A valine near the start of a helix, just after a proline and a glycine, marked this site on a 3-hydroxyacyl-ACP dehydratase from Cytophagales. It offered a nanobody both a greasy side chain and an accessible stretch of backbone. All structures and binding outcomes here were computed, and none was measured experimentally.

Target sequence: MLQHNFYRIVTKDLTPTSARAVITLDASHRIFDGHFPGQPVVPGVCMMQIVREFVEQGVGAPLQITTADNMKFLSILNPTEHGEVVVTVSYTLTDGLYIVDGSLSAGAVIFFKFKGTLSPAA

Starting nanobody: QVQLAETGGGLVQPGGARTLSCAASESISSFWILGWYRQAPGKPRELVAEILSDGLKVYGDSLKGRFTISRDNAANTVNLQMNNLAPEDTALYYCNALQERGSRFYQYWGQGTQVTVSS

Modelled complex:
């Protein structure tokens, strides 16, 4: 779980079918402790996991990704350039699967968009 | 400290194919995420592909199914097969790894290998 280790929630608004949150990334976080010849980068899989974690909070149960119909990695998220990130997710239960849309953004910059399905972790 | 070394770059004609390989100084099974990023001149770095320790693969949106990431545990490499290359694929390609040790995450980068697609 990346919450409390990789990011912290500043605000969170949940409904039965959605969540919107502002999170902070710690640019000094140990994910960036290795030898690094360039700028630090939040891995794409970490952005996907953040979306899953917010859906889990809204659903109240652990989930796994069943399909990722469309994942768009539109901009590199450098934690030193963006201190706050907006996470938005929506989810609807259909035939035992959660149909999910999610995104991470800061201002006009969109880092990641996700469309797919999640299911209860077995 | 982990070292990543890319090979396989060079000059390629449009429509051509190339395989990039990234060798790691530790077993690749010790990394949660292995991947490839690229940076074209004057553009920001972008995701090309990532592979998780369980085999799940993720690709950048602009690749349209032309690239395949894979692990080779015997060779201790993560590979990027690139097909149907076009001038827009010209970039410096970087190997990337994310490792969890205890409660800490560590990110490593290679020095990059240049792929140039020219007519």

Residues are numbered sequentially along each chain, without an antibody numbering scheme. The valine was the target's V45, touched by the binder's I33, E50, L52 and V58, while CDR3 lay along the target loop around I31. Each step mutated the working design, the best so far, and was compared with it.

## Step 1: Y108→R

The CDR3 mutation Y108→R was predicted to be damaging. The tyrosine had only grazed the target's G34 and H35, yet the arginine variant had no reliable pose. Such light contact did not explain the loss, and the tyrosine stayed.

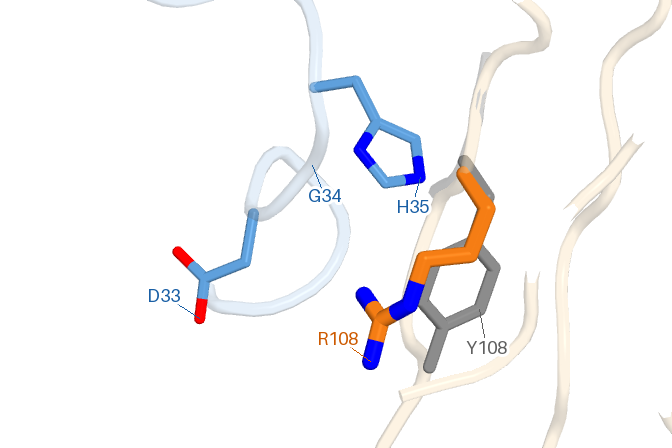
Y108→R near target D33, G34 and H35, with the old side chain gray, the new one orange and target residues blue. Here and below, any dashes link polar atoms that lie close in one sampled model; the text counts only contacts that most of the models share.

## Step 2: W32→V and Q107→V

Together, W32→V in CDR1 and Q107→V in CDR3 scored below the working design. W32 had packed against the target's C46, while Q107 had hydrogen-bonded to the backbone of target I31 and V41. Valine offers neither a broad ring nor a polar tip, but the variant could not be placed confidently, and neither mutation could be singled out.

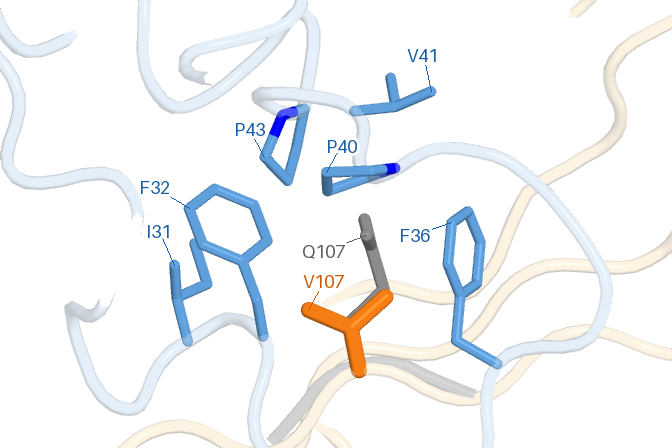
Q107→V laid onto the earlier design's pose, among target I31, F36, V41 and P43.

## Step 3: F105→Y

F105→Y in CDR3 brought a predicted gain and was carried forward. The phenylalanine had packed on target L2 and I31 and paired its backbone with that of I31. Tyrosine kept the packing on I31, while the backbone bond moved to target R30. The added hydroxyl may have suited this partly polar edge, though it showed no bond of its own.

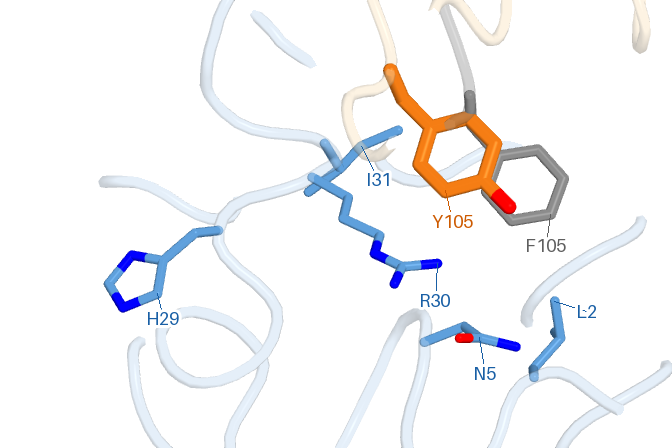
F105→Y beside target L2, R30 and I31.

## Step 4: W32→Y

Mutating CDR1 by W32→Y produced a large predicted loss. The tryptophan had rested on target L2 and C46, and with tyrosine no dependable pose emerged. An aromatic ring alone was apparently not enough, and the working design stood.

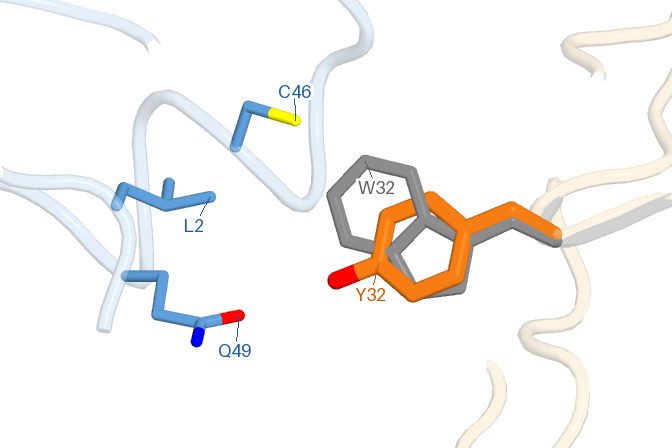
W32→Y laid onto the earlier design's pose, near target L2, C46 and Q49.

## Step 5: W32→L

W32→L scored far below the working design. Leucine preserved hydrophobic character where tryptophan had met target L2 and C46, but the pose became uncertain. Every replacement tried here was smaller than tryptophan, suggesting that its broad double ring was needed to span this patch.

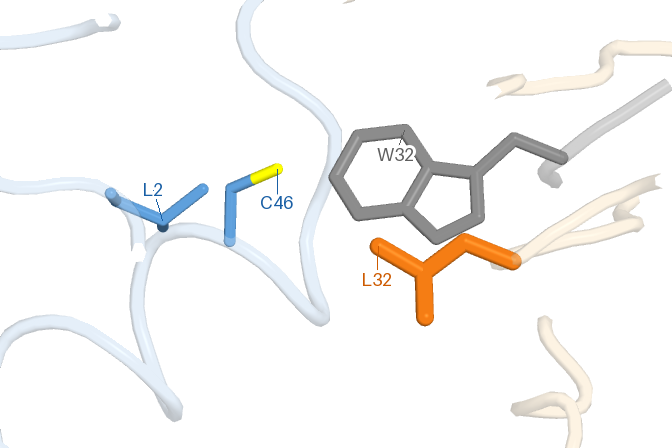
W32→L beside target L2 and C46.

## Step 6: I33→V and L52→A

The pairing of I33→V in CDR1 with L52→A in CDR2 was predicted to be advantageous, and both were adopted. Both smaller side chains still packed on target V45. Position 33 gave up its contact with target P43, and the binder's Y105 picked up target L2. Less bulk may have let the nanobody settle around the valine, although the contribution of each mutation remained unknown.

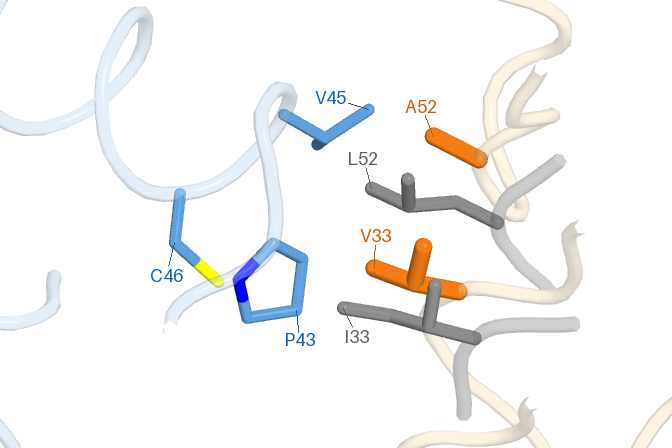
I33→V and L52→A around target P43, V45 and C46.

## Step 7: Q107→E

Q107→E in CDR3 was predicted to be severely damaging. Glutamate kept a modelled hydrogen bond to the backbone of target V41 and added packing on that residue. Elsewhere, the binder's E50 gained packing on target V45, and its W109 lost target F36.

These small shifts hardly accounted for the result. A plausible cost was placing a negative charge in largely hydrophobic surroundings, while losing an amide able to donate hydrogen bonds. Glutamine was retained.

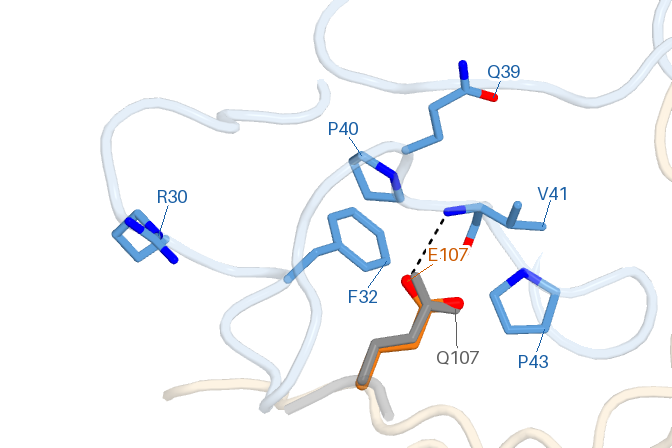
Q107→E near target F32, P40, V41 and P43.

## Step 8: Y105→E and Q107→L

With Y105→E and Q107→L, both in CDR3, the variant scored far below the working design. Y105 had by then been lying against target L2, N5 and F6, whereas glutamate touched L2 and I31. Leucine packed on target I31 and P43 but lacked the hydrogen bond to V41.

The binder's L98 also lost target P43. New contacts, from binder R45 to the backbone of target Q39 and from binder E50 to target G44 and V45, did not compensate. Losing either the ring or the amide could have been responsible, and neither mutation was kept.

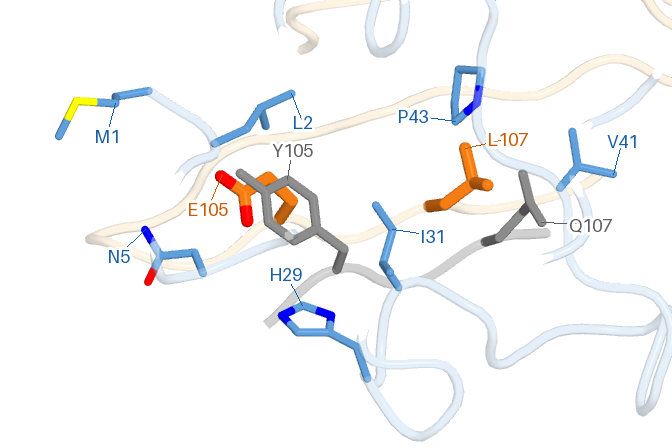
Y105→E and Q107→L among target L2, N5, I31, V41 and P43.

## Step 9: L56→F

L56→F in CDR2 scored above the working design and joined it. Leucine had scarcely reached the target's I65, whereas phenylalanine packed on M48, I65 and M71. The larger ring probably filled an underused hydrophobic patch, where flexible methionine side chains could mould around its flat face.

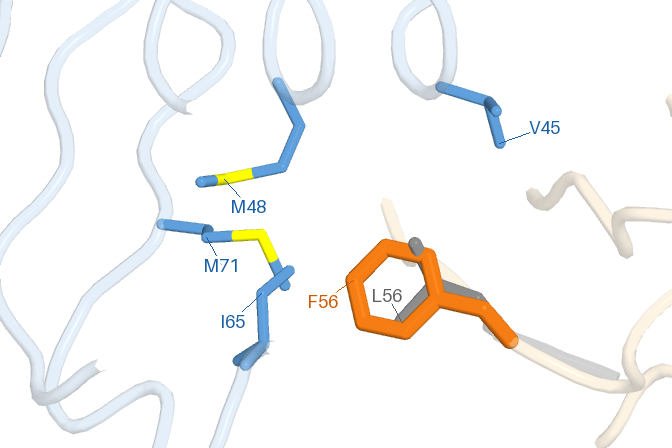
L56→F against target M48, I65 and M71.

## Step 10: V58→Q

A large predicted loss followed V58→Q in CDR2. The valine had nestled among target V45, M71 and F73, and the glutamine variant lacked a trustworthy pose. A longer, polar side chain was probably ill suited to this compact, nonpolar space, so valine remained.

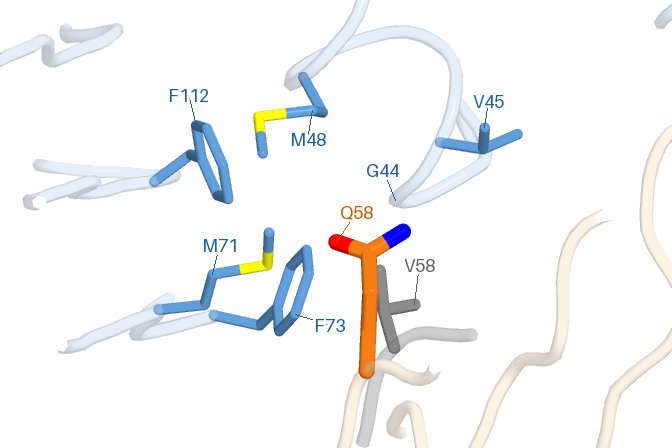
V58→Q among target V45, M71 and F73.

## Step 11: E50→R

E50→R in CDR2 was predicted to be strongly damaging. The glutamate had packed on target P43 and hydrogen-bonded to the backbone of G44 and V45; with arginine, the binder's placement was uncertain. The first turn of a helix exposes backbone NH groups, which suit a carboxylate. Arginine, bulkier and positively charged, presumably could not take over that role.

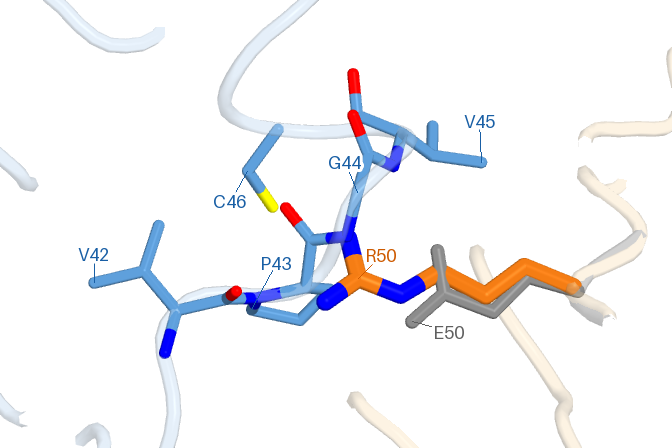
E50→R laid onto the earlier design's pose, near target P43, G44 and V45.

## Step 12: R104→K

The CDR3 mutation R104→K was predicted to be tolerated, with essentially no change. Arginine had packed against the target's R30 despite their like charges, while lysine only brushed target S28 and H29. Lost packing and relieved repulsion may have cancelled, or the position may have mattered little. The working design kept arginine.

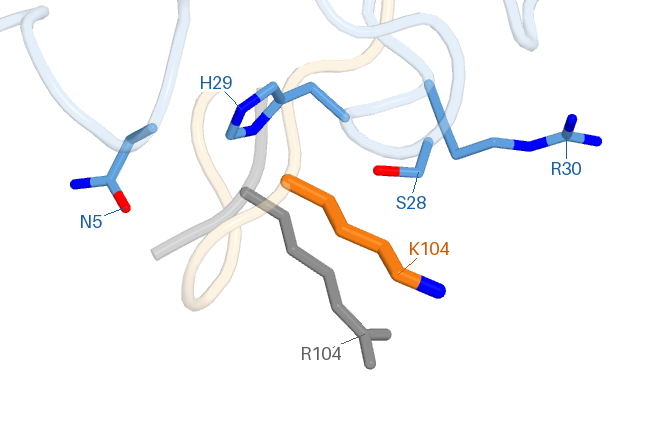
R104→K near target S28, H29 and R30.

## Step 13: Q107→F

Q107→F scored far below the working design. Glutamine had combined packing on target I31 with its hydrogen bond to the V41 backbone, and phenylalanine yielded no convincing pose. Although the neighbors were hydrophobic, a ring could not supply that bond and may have crowded them.

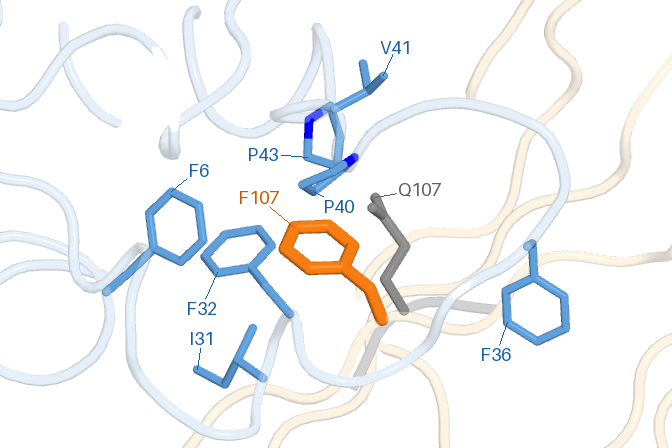
Q107→F among target I31, F32, F36, V41 and P43.

## Step 14: K57→Y

K57→Y in CDR2 scored about level with the working design and was not adopted. Lysine had made only glancing contact with target M71, and tyrosine made no lasting contact. The binder's F56 gained target V45 and its W109 gained target P37, without a net predicted benefit. Position 57 seemed to point away from the site.

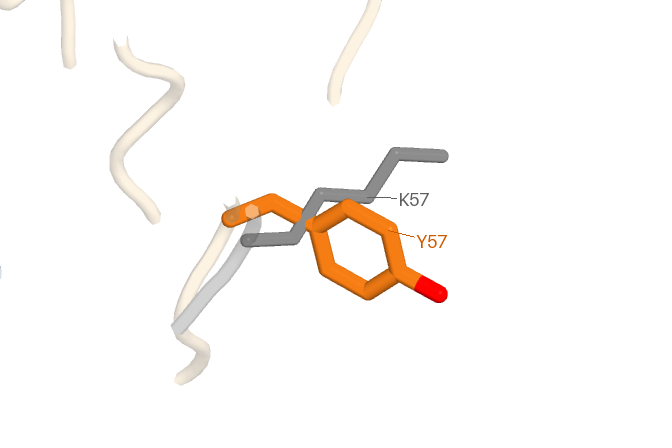
K57→Y, with no target residue close enough to be drawn.

## Step 15: Q107→W

Q107→W gave a large predicted loss and was discarded. Tryptophan replaced glutamine's contacts with target I31 and V41 with no pose that could be trusted. Taken with the glutamate and phenylalanine variants, this suggested that the space called for a slim, neutral hydrogen-bond donor.

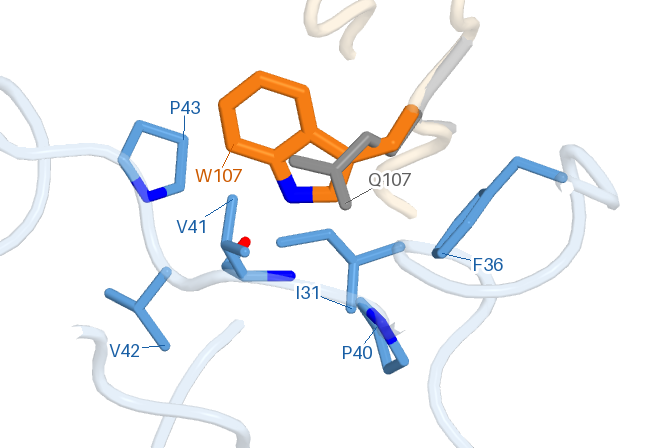
Q107→W laid onto the earlier design's pose, among target I31, F36, V41 and P43.

## The final design and its site

The best design was that of step 9, carrying I33→V, L52→A, L56→F and F105→Y. It scored far above the starting nanobody, and its interface was predicted with confidence.

Final nanobody: QVQLAETGGGLVQPGGARTLSCAASESISSFWVLGWYRQAPGKPRELVAEIASDGFKVYGDSLKGRFTISRDNAANTVNLQMNNLAPEDTALYYCNALQERGSRYYQYWGQGTQVTVSS

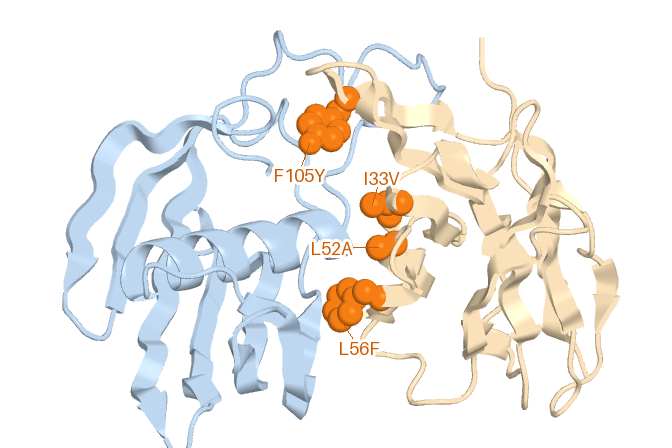
The final complex, with the target pale blue, the binder pale orange and side chains that differ from the start as orange spheres.

The predictions favored close hydrophobic packing around the target's V45, with the binder's small V33 and A52, tested only as a pair, and its compact V58. Rings were favored on the flanks: W32 across target L2, C46 and Q49, F56 on target M48, I65 and M71, and Y105 by target L2, F6 and I31. Framework Y37, L47, D61 and W109 added contacts but were never varied, while binder positions 57 and 104 each accepted the one substitution tried.

The modelled interface also relied on polar side chains matched to the target's backbone: the binder's E50 carboxylate at G44 and V45, and its Q107 amide at V41. On the binder, the predictions argued against shrinking W32, placing arginine at 50 or 108, putting a long polar side chain at 58, or exchanging Q107 for a charge or a bulky ring.